The binder covers a patch of a Dyella polyketide cyclase where several loops meet short stretches of strand and the side of a helix. This surface mixes nonpolar side chains and glycines with a few charged residues. The binder is a 116-residue nanobody (VHH).

Target sequence: MLSVSEAAELNVPADVVWKTLGDFGAADRYLDVVERCELRHHGSSVERLLHLRGGGLVHERLVQDCPHDRALRYTIVDSPLPVADYVSTLRVDALDGERCRVSWSATFDPDGAAEEQARDAVAAIYRMGFDGLRRLHAT

Starting binder sequence: QVQLQESGGGLVQPGGSLRLSCAASGDVSSILALGWYRQSPGKQRELVATIYAGIVLNHVYSVKGRFTISRENAKNAWYLQMNSLKPEDTGVYYCHAALRGGGESWGQGTQVTVSS

The predicted pose of the binder on its target:
């Protein structure tokens, strides 16, 4: 079992960032690889389809939503990423009234790739997300 | 505009290998994602593999571990290494690029035939 843990500090209040990150259907606003994000409901289950630039699809399921803690947890249902048994936690903590820390972590096994390749792919996506959030909330 | 040209297709026995190449010209700095599609006789075209920002994605389960997409450091040529080829891999293989601003570019296709 592998793990990735990435974090970034943003000069944006936590509630402002959480308005974007806490919206499971808004991934295309901060992940440049995602062309379109489509939210789906299947009974009480919340899922999303991430349509990738260049083609392909990532299908994810929300497994825990804790808005009071500014945290959520999700899994991959189906993906071209080189990972299996992927569980991810996304969390936003206030540093003060004007700044926050975004933490994005996952556990997974490699699938069709070396361990370092799988780890690097996940880390690259998380860093892409942090860069996207900075651009979205730039002053 | 970006122009793509495939090469490296041909006839190969089951279990053999081929390397497809894609040469890009024109406004190559506009390429966001590079991919390979294939179309088998009588079937829909399918996405095989892509590279986006250095991230390699494999879209067809049955080729996982057998096909490897890669790019040259100059970023004007990309490859699909196909090992352990099977008859079901037979088809026309197309190089594809997704461009900044929402456009795309396609090669003309190269035939891969896996037959004993």
């Amino acid at each position: 079992m592998l793990s990735v843990s990435e974090a970034a500090e943003l000069n944006v209040p936590a509630d402002v960032v959480w308005k974007t990150l806490g919206d499971f259907g808004a991934a295309d606003r901060y992940l440049d690889v995602v062309e379109r994000c489509e939210l789906r409901h299947h009974g009480s289950s919340v899922e999303r389809l991430l349509h990738l630039r260049g083609g392909g699809l990532v299908h994810e399921r929300l497994v825990q939503d804790c808005p009071h803690d500014r945290a959520l947890r999700y899994t991959i249902v189906d993906s071209p990423l080189p990972v299996a048994d992927y569980v991810s936690t996304l969390r936003v903590d206030a540093l003060d009234g004007e700044r926050c820390r975004v933490s994005w972590s996952a556990t997974f096994d490699p699938d069709g790739a070396a361990e370092e390749q799988a780890r690097d792919a996940v880390a690259a996506i998380y860093r892409m997300g942090f860069d996207g959030l900075r651009r979205l909330h730039a002053t | 505009q970006v122009q793509l040209q495939e090469s490296g297709g041909g006839l190969v026995q089951p279990g053999g290998s081929l390397r497809l190449s894609c040469a890009a010209s024109g406004d190559v700095s506009s390429i966001l994602a590079l991919g390979w599609y294939r179309q088998s006789p009588g079937k829909q075209r399918e996405l095989v593999a892509t590279i986006y920002a250095g991230i390699v994605l494999n879209h067809v389960y049955s080729v996982k571990g057998r096909f490897t997409i890669s790019r040259e450091n100059a970023k004007n040529a990309w490859y699909l290494q196909m090992n352990s080829l099977k008859p079901e891999d037979t088809g026309v293989y197309y190089c594809h690029a997704a461009l900044r601003g929402g456009g795309e570019s396609w090669g003309q296709g190269t035939q891969v035939t896996v037959s004993s």

All structures and outcomes here come from computation, and none has been measured. Residues are numbered sequentially along each chain, not by an antibody scheme. Each variant is compared with the baseline, the best design up to that point.

## Variant 1: A33→V

With A33→V in the binder's CDR1, computed binding goes down. Alanine only grazes target R53 and G54, whereas valine rests against both, and binder L32 also settles against R53. The added contact does not explain the decline, and the starting design remains the baseline.

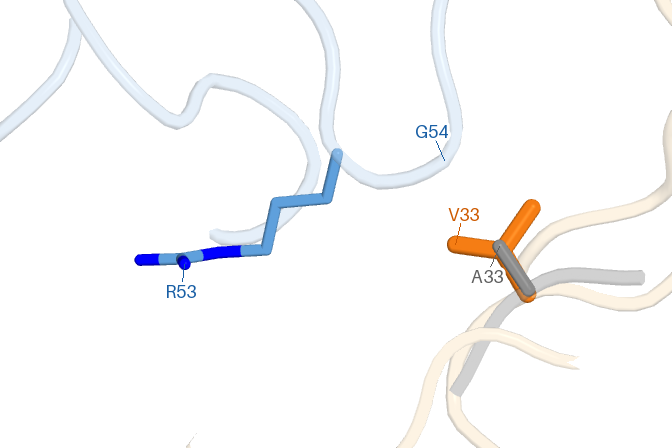
A33→V beside target R53 and G54, with the old side chain gray, the new one orange and target residues blue. Here and below, any dashes link polar atoms that lie close in one sampled model; the description keeps to bonds found in a majority of the models.

## Variant 2: Y52→E/L57→V

The CDR2 pair Y52→E/L57→V scores far below the baseline. Binder Y52 hydrogen-bonds to the backbone of target D32 and lies against target V33, R53 and M128, while binder L57 covers target P80 and L81. The variant has no reliable docked arrangement. Both substitutions remove nonpolar surface and one adds a negative charge, but their effects cannot be separated.

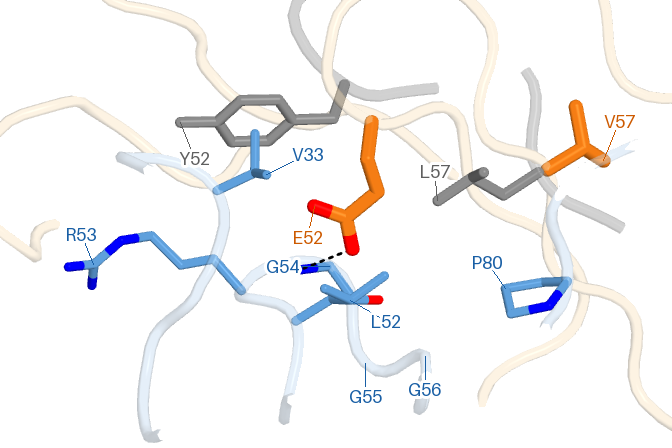
Y52→E/L57→V with target V33, L52 through G56, and P80.

## Variant 3: I55→F

Predicted affinity falls sharply with I55→F in CDR2. The isoleucine sits against A124 and I125 on the target helix, and with phenylalanine the model cannot place the binder with confidence. Since both side chains are hydrophobic, the likely problem is shape: a rigid ring may not fit where the branched chain does.

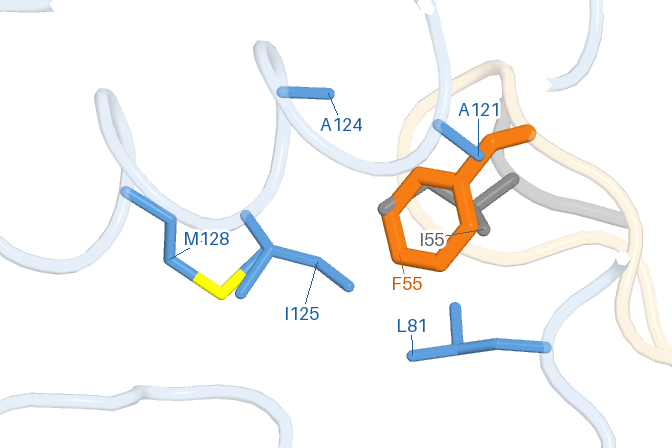
I55→F with target L81, A121, A124, I125 and M128.

## Variant 4: N58→E

The calculation strongly disfavors N58→E in CDR2. The backbone of binder N58 hydrogen-bonds to that of target P80, and the variant yields no dependable complex. Glutamate could in principle make the same bond, so this contact alone does not explain the loss. Its length or charge may disturb the local conformation.

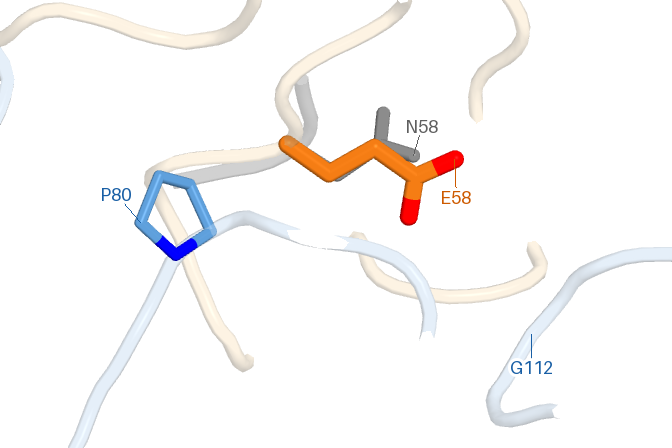
N58→E with target P80 and G112.

## Variant 5: T50→K

T50→K, at the start of CDR2, makes the nanobody much less likely to bind, by the model. The threonine only brushes target G54, yet lysine leaves the binding mode unresolved. A long, charged side chain probably lacks room here and would also lie near the positive target R53.

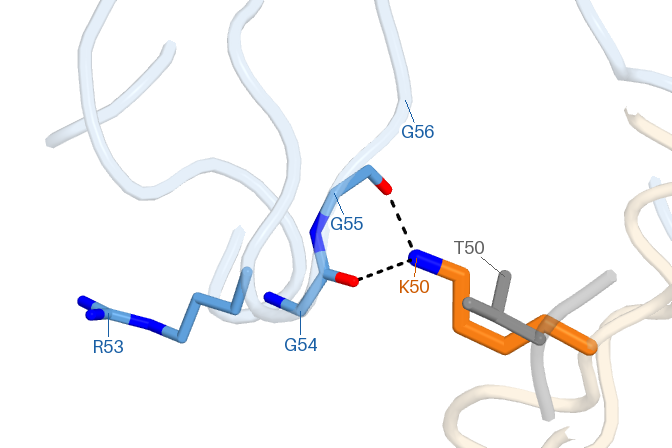
T50→K with target R53, G54, G55 and G56.

## Variant 6: V56→P

Computed binding drops steeply when CDR2 carries V56→P. Valine makes marginal contact with target P82, and proline makes no persistent contact. Binder Y52 loses its hydrogen bond to the target D32 backbone and its contact with M128, and instead meets target L52 and bonds to the R53 backbone. Binder L32 also gains contact with R53. Proline restricts the backbone, which plausibly reshapes the loop and displaces the tyrosine.

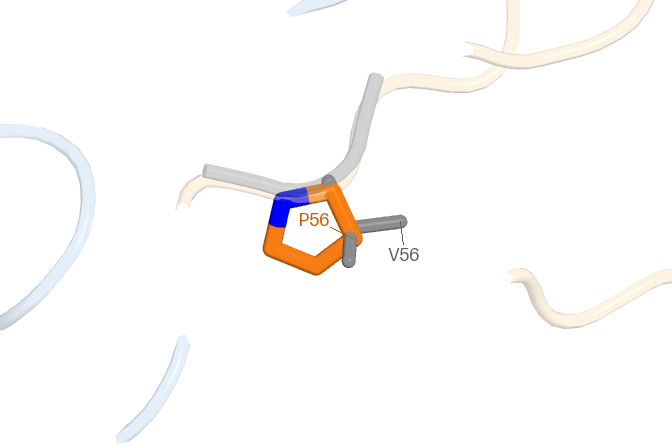
V56→P, with no target residue close enough to be drawn.

## Variant 7: L32→E

With L32→E in CDR1, predicted affinity rises. Leucine has only slight contact with target R53, whereas glutamate lies along that side chain and forms a salt bridge with it. Pairing the arginine with an opposite charge is the likely source of the gain. The substitution is carried forward into the baseline.

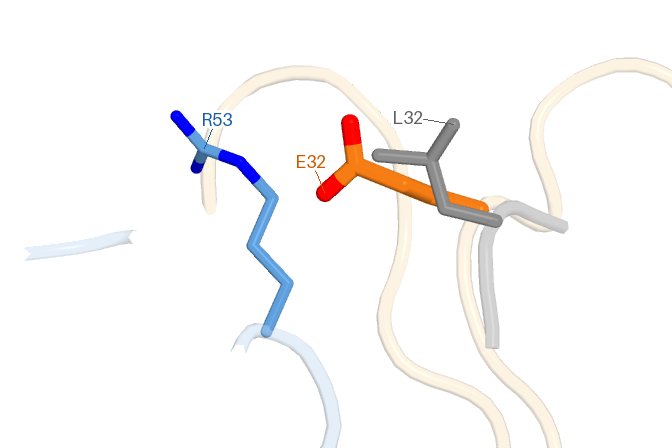
L32→E beside target R53.

## Variant 8: Y52→W/I55→V

Y52→W/I55→V in CDR2 scores below the baseline. Tryptophan hydrogen-bonds to the backbone of target V33 instead of D32. It keeps contact with V33 and trades target D32, R53 and M128 for L52 and I125. The shorter valine meets target A121 in place of A124 and I125.

Binder A53 also gains contact with target V33 and M128, as does binder H96 with G54. The rearranged interface appears to fit less well, though neither substitution can be singled out.

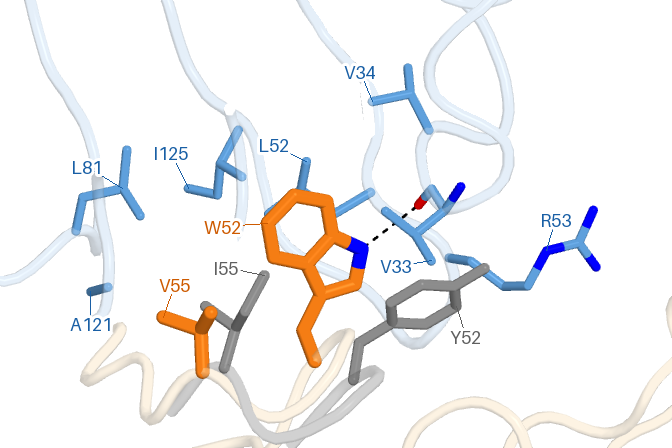
Y52→W/I55→V with target V33, V34, L52, R53, L81, A121 and I125.

## Variant 9: A53→V/A98→R

Combining A53→V in CDR2 with A98→R in CDR3 is heavily disfavored by the calculation. At binder position 53, valine skims target M128 just as alanine does. Binder A98 only grazes target G54, while the arginine hydrogen-bonds to the backbone of target R53. Binder V56 and L57 pick up contacts with target Q117 and L52, respectively.

Binder E32, however, loses both its packing and its salt bridge with R53. The new positive charge may disrupt that pairing, although a contribution from the valine cannot be excluded.

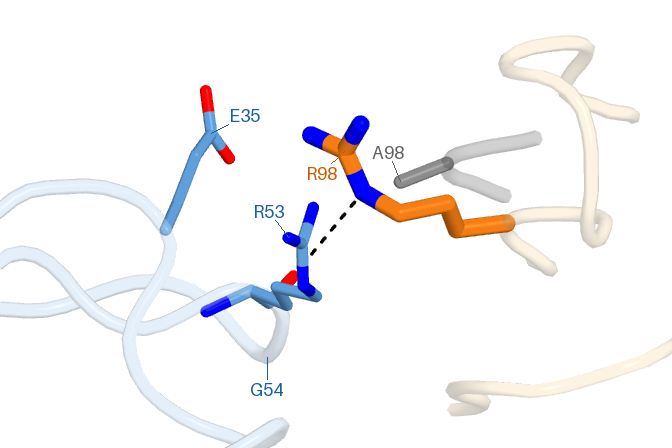
A98→R with target E35, R53 and G54.

## Variant 10: L57→I

For L57→I in CDR2, predicted affinity falls a long way. Leucine lies against target P80 and L81, but its isomer gives no trustworthy placement of the binder. Isoleucine branches next to the backbone, as does the valine in variant 2, so this position may tolerate early branching poorly.

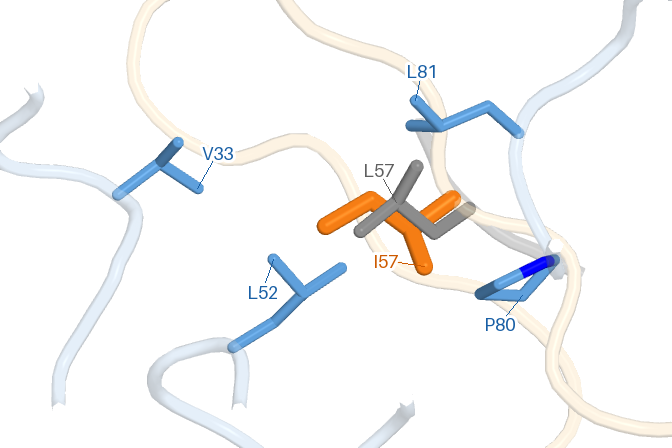
L57→I with target V33, L52, P80 and L81.

## Variant 11: Y52→K

By the model, the Y52→K variant is far less likely to bind. In the baseline, this CDR2 tyrosine contacts target D32, V33, R53 and M128 and hydrogen-bonds to the D32 backbone. With lysine, no well-defined complex emerges. Together with the glutamate and tryptophan variants, this suggests that the site suits a ring of tyrosine's size with a polar tip.

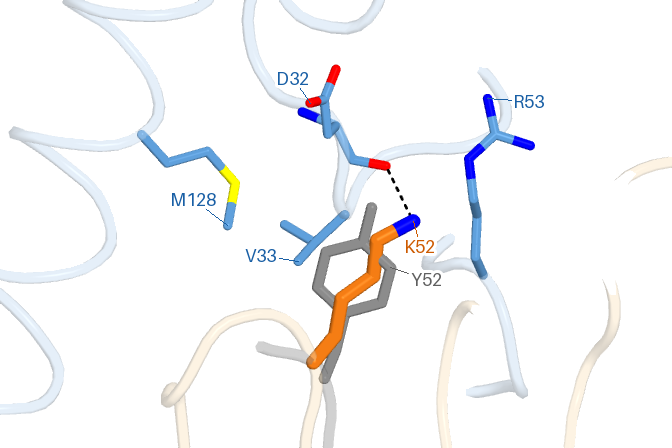
Y52→K with target D32, V33, R53 and M128.

## Variant 12: H59→T

H59→T in CDR2 sends computed binding down sharply. The histidine rests on target P80, and with threonine the binder's position becomes uncertain. Flat rings often stack well on proline, and a short, branched side chain probably cannot supply that surface.

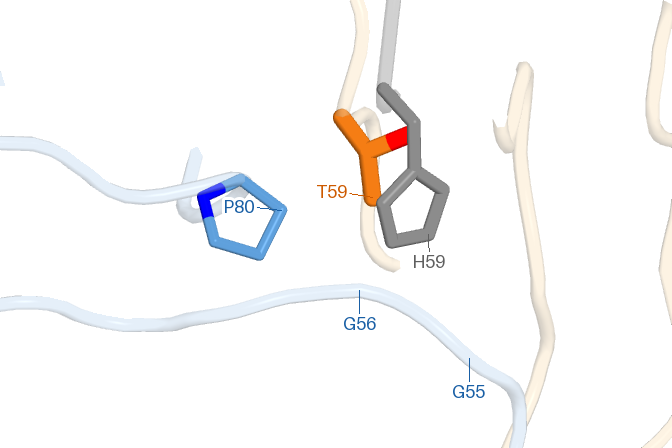
H59→T with target G55, G56 and P80.

## Variant 13: A33→V/A98→V

A33→V/A98→V, spanning CDR1 and CDR3, scores above the baseline. Binder V33 turns the alanine's slight contact with target R53 and G54 into close packing, while V98 stays at the fringe of G54. Framework K64 of the binder gains hydrogen bonds to the backbone of target S79 and L81.

A33→V alone is disfavored in variant 1, so the difference may come from V98, from the E32 now present, or from their combination. The contacts do not settle which. Both valines join the baseline.

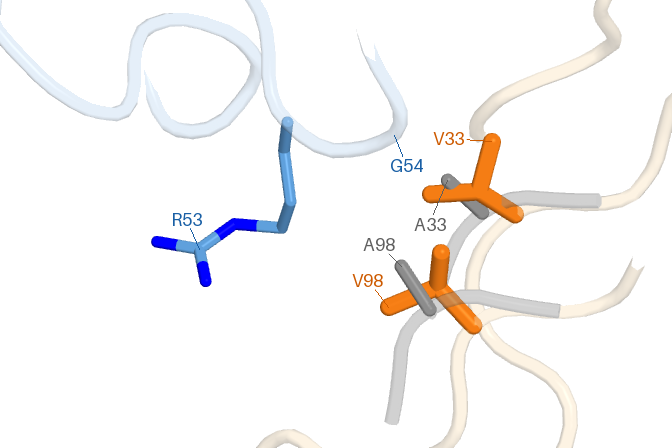
A33→V/A98→V with target R53 and G54.

## Variant 14: I55→R

I55→R in CDR2 scores well below the baseline, by a large margin. The binder adopts a different pose, in which the arginine contacts target D120 and forms a salt bridge with it, replacing the isoleucine's contacts with A124 and I125. The ion pair apparently cannot make up for leaving the nonpolar face of the helix.

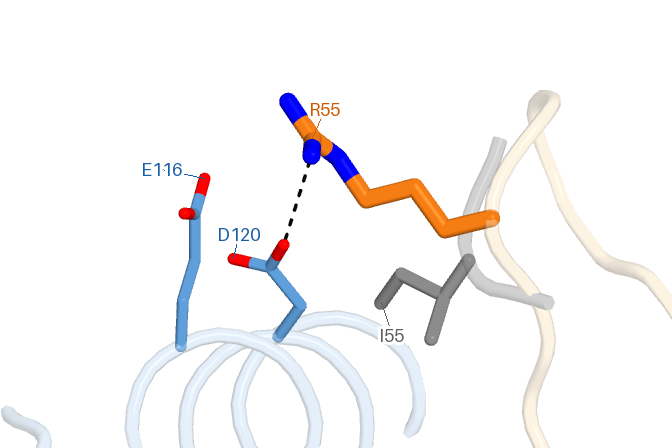
I55→R with target E116 and D120, the old binder laid onto the new pose.

## Variant 15: L57→F

Computed binding goes up with L57→F in CDR2. Phenylalanine keeps the leucine's contacts with target P80 and L81 and extends to target V33 and L52. Binder K64 gains contact with target G112 and gives up its hydrogen bonds to S79 and L81.

The ring probably fills a hydrophobic recess more completely, and like leucine it avoids the early branching of isoleucine and valine. F57 is retained in the baseline.

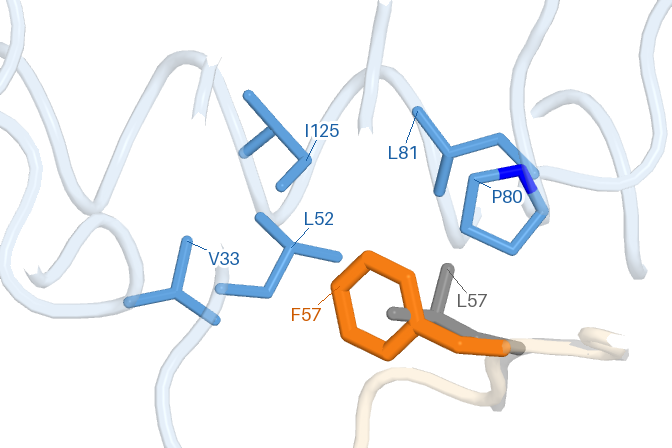
L57→F with target V33, L52, P80, L81 and I125.

## Variant 16: A53→I

The calculation disfavors A53→I in CDR2. Alanine lightly touches target M128, whereas isoleucine holds no steady contact, and binder K64 loses its contact with target G112. As with the valine in variant 9, extra bulk adds no packing at this position, which suggests that a small residue is sufficient. The baseline is unchanged.

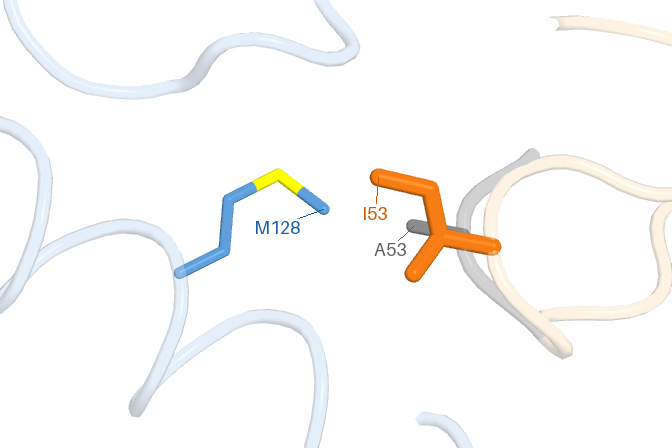
A53→I beside target M128.

## The final design and the target's preferences

The best design is variant 15, which carries L32→E/A33→V/L57→F/A98→V. Its predicted binding is far above that of the starting design, and its interface is modelled with confidence.

Final binder sequence: QVQLQESGGGLVQPGGSLRLSCAASGDVSSIEVLGWYRQSPGKQRELVATIYAGIVFNHVYSVKGRFTISRENAKNAWYLQMNSLKPEDTGVYYCHAVLRGGGESWGQGTQVTVSS

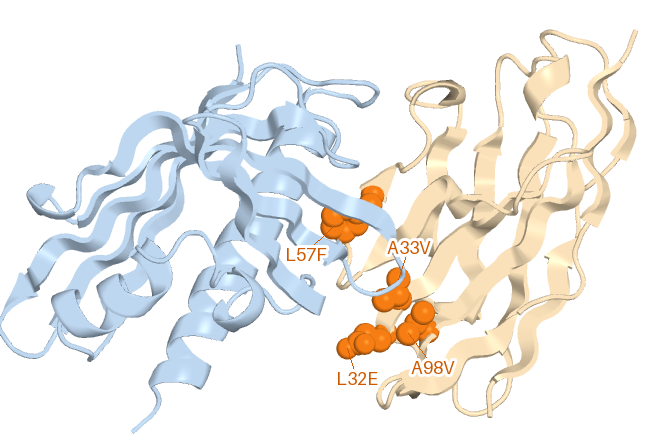
The whole final complex, with the target pale blue, the binder pale orange and the side chains that differ from the start as orange spheres.

CDR2 carries most of the interface. The predictions favor tyrosine at binder position 52, bonded to the target D32 backbone and set among target V33, R53 and M128. They favor isoleucine at 55 against the helix, and phenylalanine at 57 to reach target V33, L52, P80 and L81. Binder N58 and H59 hold target P80 through a backbone hydrogen bond and ring contact, respectively. Two framework residues, neither of them varied, also take part: L47 lies against target G55, and K64 contacts G112 and forms a salt bridge with D111.

Near target R53 and G54, the calculation favors glutamate at binder position 32, although its salt bridge is not among the main contacts of the final model. Valines at 33 and 98 are favored as a pair in that background.

The predictions argue against charged side chains at binder positions 50, 52, 55 and 58, and possibly arginine at 98. They also disfavor phenylalanine at 55, proline at 56, early branching at 57, threonine at 59 and added bulk at 53. Overall, they favor closely fitted aromatic and aliphatic side chains on an undisturbed CDR2 backbone, with complementary charges beside target R53 and D111.